Designing a minibinder for a YubB ferredoxin-like protein

The target is the YubB ferredoxin-like domain-containing protein from Bacillus.

Target sequence: MNTIEVQEKIWSVRENWDMLKPYLNDKDVQKVLDEAMTEFSEGNPNRKMWTPGDAPWEYTTSSYWVERIDEKVENDEQYCEELEVLDKEWVSKTNLEDDDLWDNDEYRNQWGLLFDKYYKKHSPKEGTIEYYQFVHGCHWINVFTAKLIEKALNVETDIWQTETHTVVEFVKDDVCYCADILIEWETTEELCKFMYKNIES

Starting binder sequence: SRAEKMRAFKLIRSAIHRGRALLPLAKKFGFSEERLRREVEGMVREIVAEHRDALKDYTVEEVFDIVMDELR

A model of the two together, with the target as the first chain:
Amino acid sequence: MNTIEVQEKIWSVRENWDMLKPYLNDKDVQKVLDEAMTEFSEGNPNRKMWTPGDAPWEYTTSSYWVERIDEKVENDEQYCEELEVLDKEWVSKTNLEDDDLWDNDEYRNQWGLLFDKYYKKHSPKEGTIEYYQFVHGCHWINVFTAKLIEKALNVETDIWQTETHTVVEFVKDDVCYCADILIEWETTEELCKFMYKNIES
Amino acid sequence: SRAEKMRAFKLIRSAIHRGRALLPLAKKFGFSEERLRREVEGMVREIVAEHRDALKDYTVEEVFDIVMDELR
């Protein structure tokens, strides 16, 4: 049953993360995570459902976290201060103009080390929802989410998968829910439109 | 300009960082590291294409080699 059009509600993984966290080290959950990563790496047919350029979640998984971490680094005052010191040091050493400085290999290497230091500082930590969104940016990570929900809520789950995306479905207290670790959906209508992007309206 | 080149290189390094975050999992489960590297290279090619004007003095191979050497 394609159920998004039938009185389903969004179950926010982010809002419920604290109840899911205790199960992150569960053996069955870790096995599912390992299997999902194996499918991602070995040319899993479901990975071909990542449509280049058309699906918003593809930009969320491949560039979204990259851009968000970059933004945090750019807004880090300590990074900005260290970069200014680095730039002044190299201008003084080389007497080069700004654009010529970038073509100096030693400067670029030192900038790279500085950027990487703060990129690591702002990278998501294991155990946070952001970590699973970042490290496992394949929508297959929702299979792992389904197992977490099963363990935490003692419910059975189903995987709703289209060519566009994969989400978790489950029933609790006679209510049908959809859950997605990757995207915070405001409405089931929004989710449904995204799931059936390949089907005209 | 240096700011435009820096922005392009930031995006490339960030894509490679994401790929390298996956390397321990690749080794743990014995799946293809070469496949993962090929996908990172593909992302780098897309970024270079989007920032061609800022990176016109570099080939995709030159940018990739520079960043990968710096990340080793």
């Amino acid at each position: 049953m394609n159920t998004i059009e039938v009185q389903e509600k969004i179950w926010s993984v982010r809002e419920n993360w604290d109840m899911l966290k205790p199960y992150l080290n569960d053996k069955d959950v870790q096995k599912v995570l390992d299997e999902a990563m194996t499918e991602f790496s070995e040319g899993n047919p479901n990975r071909k459902m990542w449509t280049p350029g058309d699906a918003p979640w593809e930009y969320t998984t491949s560039s979204y976290w990259v851009e968000r971490i970059d933004e945090k680094v750019e807004n880090d005052e300590q990074y900005c201060e260290e970069l200014e010191v680095l730039d002044k040091e190299w201008v003084s050493k080389t007497n080069l103009e700004d654009d010529d400085l970038w073509d100096n290999d030693e400067y670029r290497n030192q900038w790279g080390l500085l950027f990487d230091k703060y990129y690591k500082k702002h990278s998501p930590k294991e155990g946070t929802i952001e970590y699973y969104q970042f490290v496992h940016g394949c929508h297959w990570i929702n299979v792992f989410t389904a197992k977490l929900i099963e363990k935490a809520l003692n419910v059975e789950t189903d995987i709703w998968q289209t060519e566009t995306h994969t989400v978790v479905e489950f029933v609790k207290d006679d209510v049908c829910y959809c859950a997605d670790i990757l995207i915070e959906w405001e409405t089931t209508e929004e989710l449904c439109k995204f799931m059936y992007k390949n089907i005209e309206s | 300009s240096r700011a435009e080149k820096m922005r392009a290189f930031k995006l490339i390094r960030s894509a490679i960082h994401r790929g390298r975050a996956l390397l321990p999992l690749a080794k743990k489960f014995g799946f293809s590291e070469e496949r993962l590297r090929r996908e990172v290279e593909g992302m780098v090619r897309e970024i270079v294409a989007e920032h061609r004007d800022a990176l016109k003095d570099y080939t995709v191979e030159e940018v990739f080699d520079i960043v990968m050497d710096e990340l080793r």

Every structure and outcome here is a computed prediction; nothing has been measured.

1. Does swapping the binder's methionine 6 to valine give a weaker or stronger partner for the target? Stronger, it is predicted, and this becomes the baseline. Either side chain, on helix 1, rests against the target's Trp102 and Trp111. Elsewhere, binder Lys10 gains a salt bridge to target Asp70, while binder Arg2 loses its bridge to target Asp87. Perhaps compact valine lets the helix settle more comfortably.

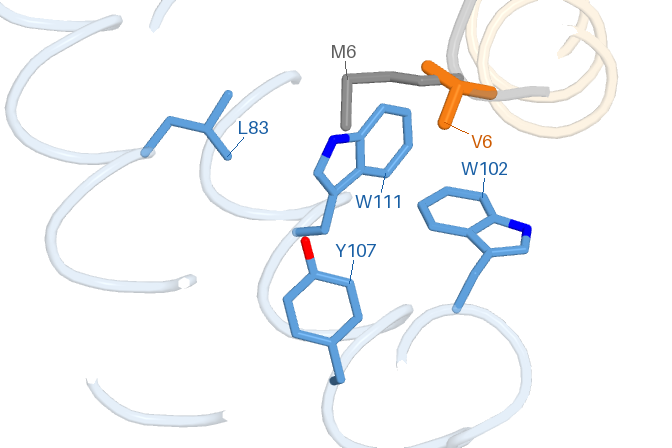
Methionine 6 (gray, old) to valine (orange, new), with target Trp102 and Trp111 in blue. Only one of the repeated predictions is pictured each time, with dashes for its possible hydrogen bonds; the text counts only contacts that most of the models share.

2. Would you expect arginine 18 to leucine to destabilise the complex? Yes, predicted stability falls below the baseline. Further along helix 1, arginine touches the target's Ser62 and Phe134 and hydrogen-bonds to the Phe134 backbone. Leucine meets target Trp50 and Phe134 but cannot make that bond, which may explain the loss.

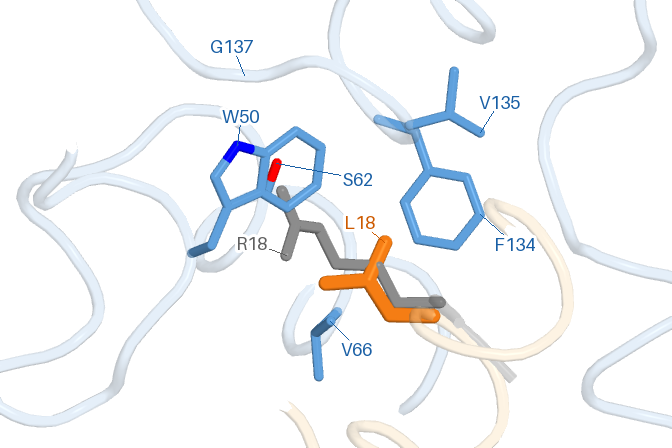
Arginine 18 to leucine, near target Trp50, Ser62 and Phe134.

3. How would arginine 18 to histidine change engagement with the target? Modelled engagement weakens. Histidine only grazes the target's Ser62 and Phe134, and the backbone bond disappears. Polarity seems insufficient without the reach to use it.

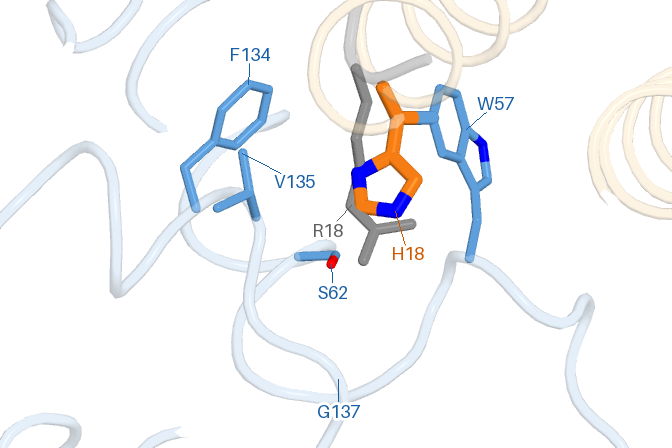
Arginine 18 to histidine, beside target Ser62 and Phe134.

4. Is lysine 10 to asparagine enhancing, neutral or detrimental for affinity? Strongly detrimental, by prediction. This helix 1 lysine lies against the target's Trp111 and Phe115 and forms salt bridges with Asp70 and Glu74. The variant cannot be placed reliably, but short, neutral asparagine presumably sacrifices both packing and charge pairing.

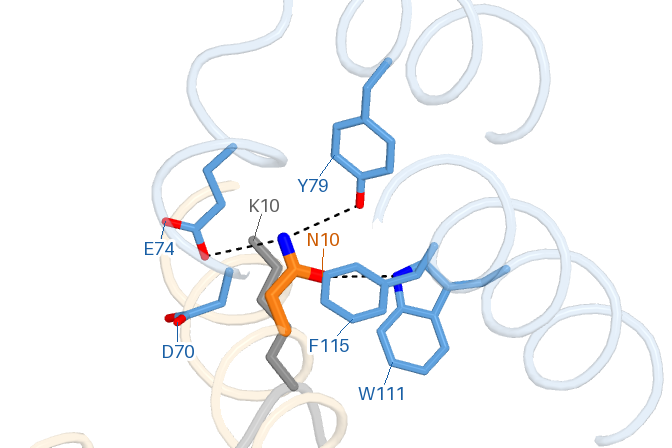
Lysine 10 to asparagine, with target Asp70, Glu74, Trp111 and Phe115.

5. Does arginine 18 to glutamine make a better binder? No, predicted binding is about the same, so arginine stays. Glutamine preserves the bond to the target's Phe134 backbone and also bonds to Ser62. This suggests that donating a hydrogen bond matters more here than carrying a charge.

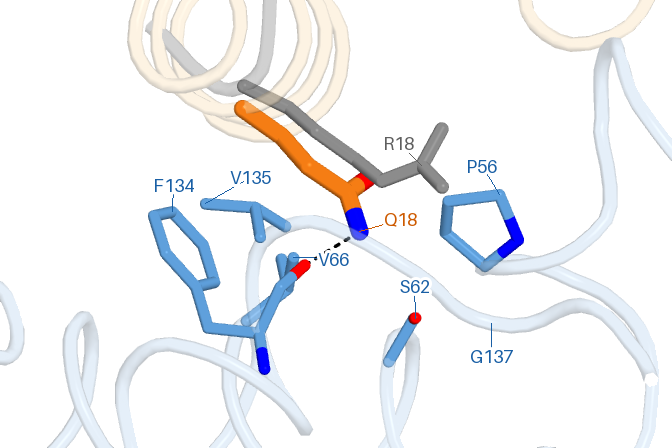
Arginine 18 to glutamine, near target Ser62 and Phe134.

6. Is the valine 6 to tryptophan variant a weaker or stronger partner? Far weaker, the prediction says. Valine fits against the target's Trp102 and Trp111, whereas no dependable arrangement emerges with tryptophan. Aromatic rings often pack well together, but there is probably too little room here.

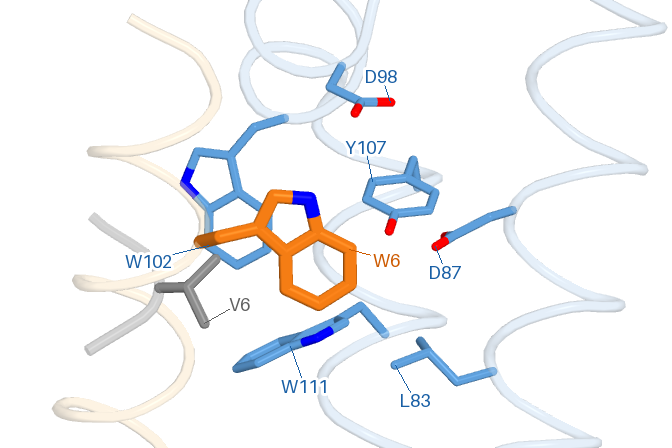
Valine 6 to tryptophan, overlaid on the baseline pose, with target Trp102, Tyr107 and Trp111.

7. Should valine 6 to phenylalanine destabilise the complex? Yes, the computed loss is large. Valine's packing on the target's Trp102 and Trp111 gives way to an uncertain placement of the binder. Even this smaller ring seems too bulky.

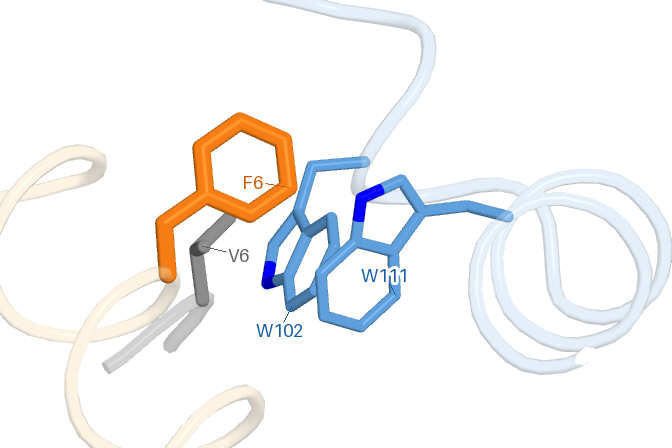
Valine 6 to phenylalanine, beside target Trp102 and Trp111.

8. What does histidine 17 to lysine do to engagement? It weakens predicted engagement sharply. Histidine, on helix 1, hydrogen-bonds to the target's Asp116 and leans on Tyr119. Lysine could in principle pair with aspartate, yet the variant finds no convincing position. The ring's shape and bonding geometry may be what this spot needs.

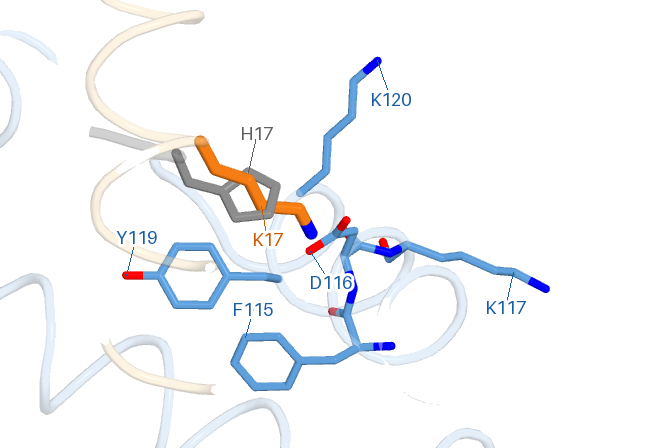
Histidine 17 to lysine, overlaid on the baseline pose, with target Asp116 and Tyr119.

9. How would you class serine 14 to valine: enhancing, neutral or detrimental? Detrimental to predicted affinity. Valine keeps this helix 1 position's contacts with the target's Val66 and Tyr119 and adds Phe115. However, binder Ala21 loses its backbone hydrogen bond to target Tyr131 and its contact with Phe134. Extra bulk may disturb the fit further along the helix.

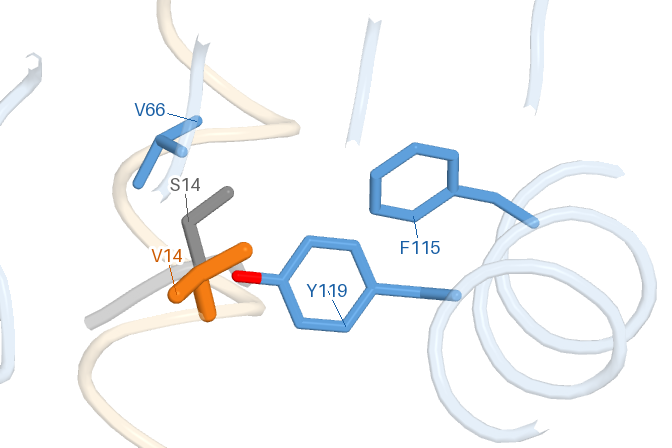
Serine 14 to valine, among target Val66, Phe115 and Tyr119.

10. Does valine 6 to leucine improve the binder? No, it is predicted to bind worse. Its placement is too uncertain to say what becomes of valine's contacts with the target's Trp102 and Trp111. Methionine, leucine and the aromatics all trail valine, suggesting that small size matters here.

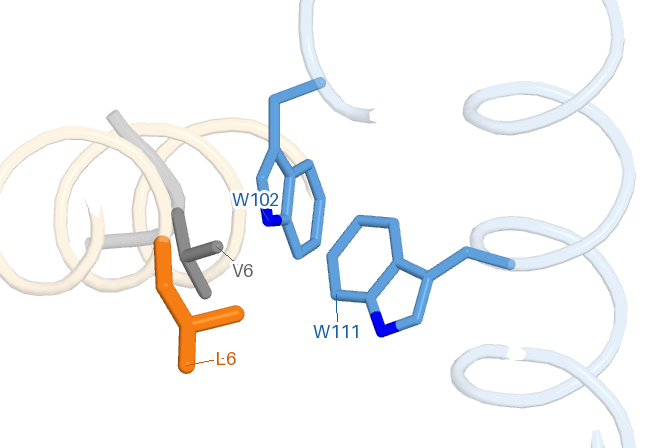
Valine 6 to leucine, beside target Trp102 and Trp111.

11. Does arginine 18 to methionine give a weaker or stronger partner? Weaker, as modelled. Methionine still touches the target's Ser62 and Phe134 but cannot donate a hydrogen bond to the backbone. Keeping those neighbours evidently falls short, which again points to the bond.

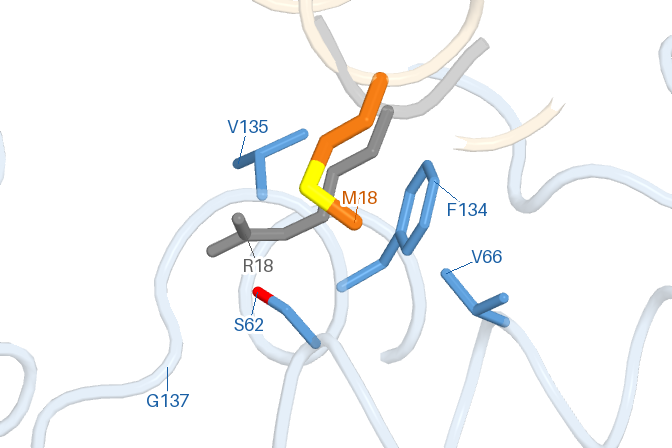
Arginine 18 to methionine, near target Ser62 and Phe134.

12. Would you expect histidine 17 to methionine to destabilise the complex? Yes, it is predicted to be less stable. Methionine retains contact with the target's Tyr119 but loses both packing and hydrogen bonding with Asp116. Taken with the lysine result, this suggests that histidine suits the site by serving the acid and the aromatic ring together.

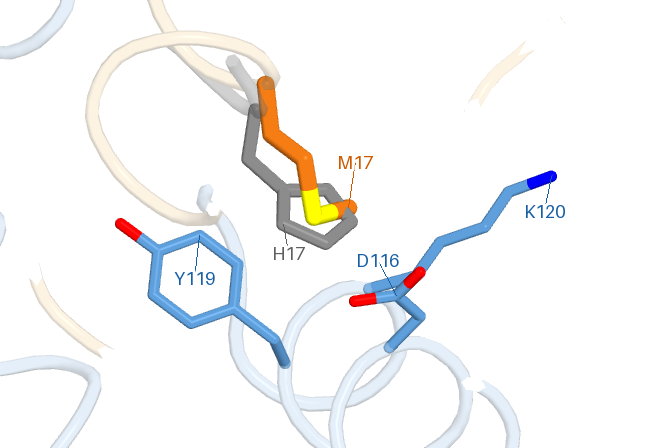
Histidine 17 to methionine, with target Asp116, Tyr119 and Lys120.

13. How would leucine 25 to valine alter engagement? It weakens computed engagement. Leucine, late in helix 1, nestles against the target's Leu33 and Tyr131. Valine merely brushes target Tyr131 and His136, and the binder shifts. The shorter side chain probably leaves the space underfilled, and a new salt bridge from binder Lys28 to target Asp34 does not compensate.

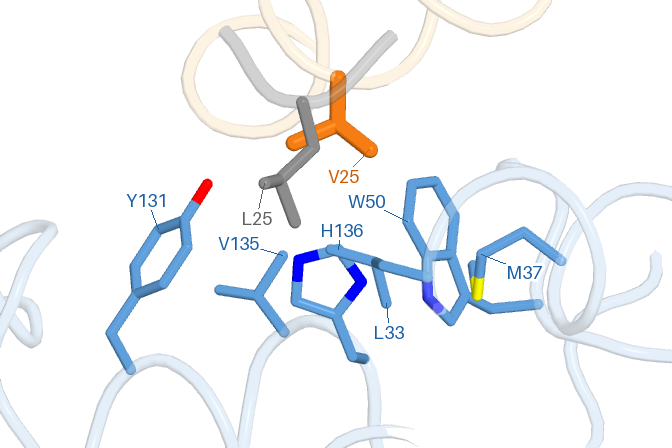
Leucine 25 to valine, near target Leu33, Tyr131 and His136.

14. Is proline 24 to asparagine enhancing, neutral or detrimental for affinity? Greatly enhancing, by prediction, and the swap joins Val6 in the baseline. Proline makes no lasting target contact, whereas asparagine hydrogen-bonds to the target's Glu126 and Tyr131. The binder repositions, and its Arg35, on helix 2, gains a salt bridge to target Asp34 and a hydrogen bond to Thr38. The new bonds probably help, and removing proline may also ease strain in helix 1; this step cannot separate those effects.

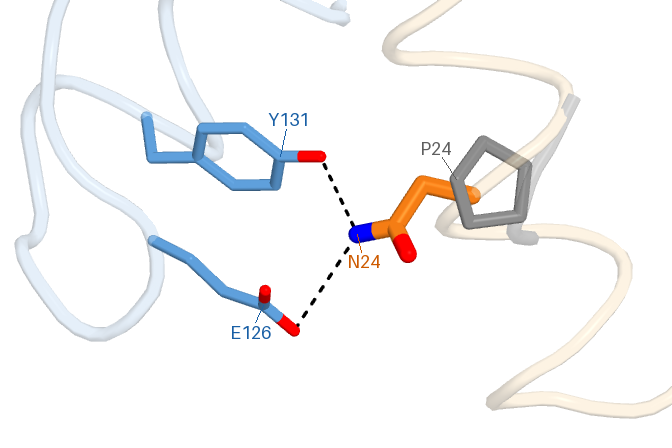
Proline 24 to asparagine, beside target Glu126 and Tyr131.

15. Does phenylalanine 9 to glutamate make a better binder? No, predicted binding is worse than the new baseline's. The helix 1 ring lies against the target's Trp102, Trp111 and Gly112. Glutamate keeps only the tryptophan contacts, and its charge is probably a poor match for that hydrophobic surface.

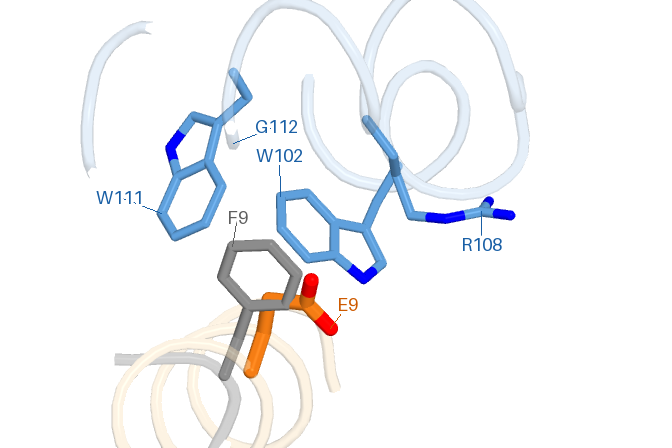
Phenylalanine 9 to glutamate, with target Trp102, Trp111 and Gly112.

16. With Asn24 in the binder, does serine 14 to valine give a weaker or stronger partner? Weaker again, it is predicted. Valine once more adds the target's Phe115 to Val66 and Tyr119, but this time binder Ala21 loses nothing. The contacts do not explain the result, and they cast doubt on the explanation in step 9.

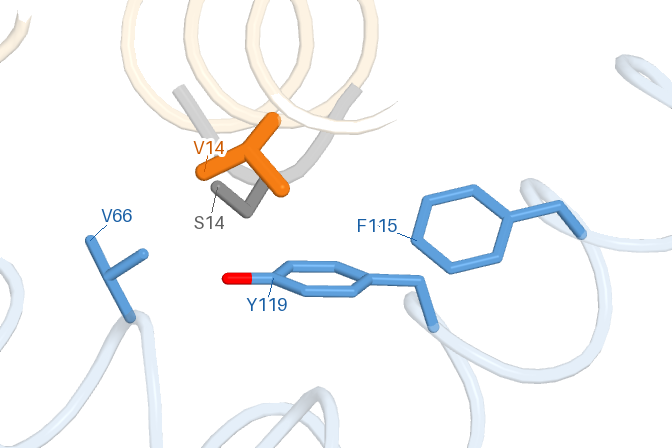
Serine 14 to valine, among target Val66, Phe115 and Tyr119.

17. Would arginine 18 to lysine destabilise the complex? No, modelled stability is about the same, and the baseline keeps arginine. Lysine touches the target's Ser62 without the hydrogen bond arginine now makes there, but preserves the bond to the Phe134 backbone. That backbone bond is shared by every tolerated residue tried at this position.

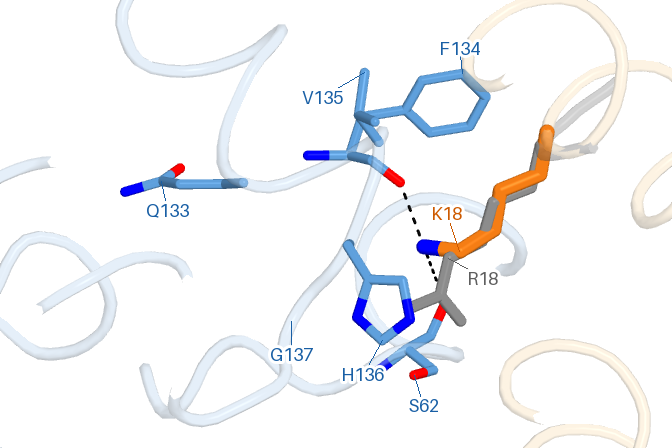
Arginine 18 to lysine, near target Ser62 and Phe134.

18. How does lysine 10 to methionine affect engagement? Predicted engagement weakens, so lysine stays. Methionine lies against the target's Asp70, Glu74, Trp111 and Phe115 but forms no salt bridges. Since packing survives, the missing positive charge is the likely cause, consistent with the asparagine result.

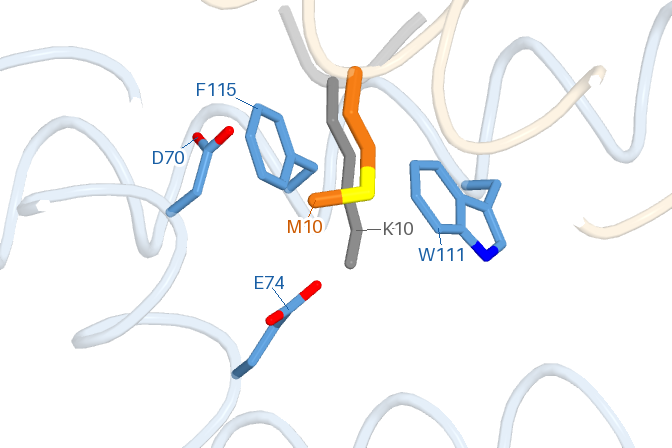
Lysine 10 to methionine, with target Asp70, Glu74, Trp111 and Phe115.

The best design overall carries methionine 6 to valine and proline 24 to asparagine. It is predicted to bind far better than the start, with a confidently modelled interface.

Final binder sequence: SRAEKVRAFKLIRSAIHRGRALLNLAKKFGFSEERLRREVEGMVREIVAEHRDALKDYTVEEVFDIVMDELR

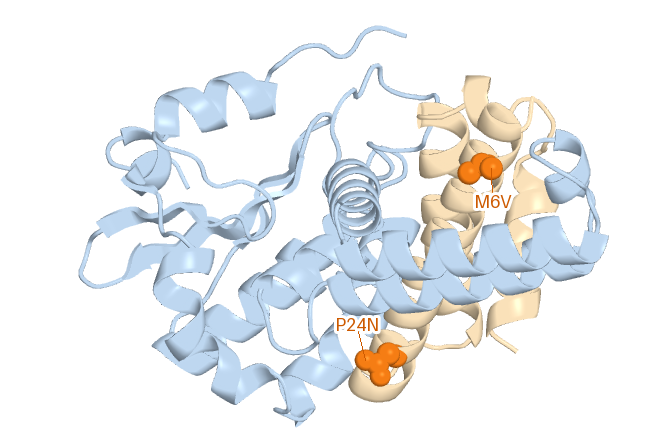
The final complex, target pale blue and binder pale orange, with the changed side chains, Val6 and Asn24, as orange spheres.

So what does this target want from a binder? The predictions favor an interface carried mainly by helix 1. Against the target's Trp102 and Trp111, they favor compact valine at binder position 6 and a hydrophobic ring at 9. Position 10 does best with a long, positive side chain reaching target Asp70 and Glu74, position 14 with small serine, and 17 with histidine against target Asp116 and Tyr119. Position 18 calls for a donor that reaches the target's Phe134 backbone, whether arginine, glutamine or lysine. Asparagine at 24 supplies bonds to target Glu126 and Tyr131, while leucine at 25 supplies hydrophobic reach. Helix 2 adds polar contacts through binder Arg35, Glu46 and Glu50, though no swap tests them.

The predictions disfavor extra bulk at 6, valine at 14 or 25, an acid at 9, a neutral residue at 10, lysine or methionine at 17, and side chains at 18 that give up the backbone bond.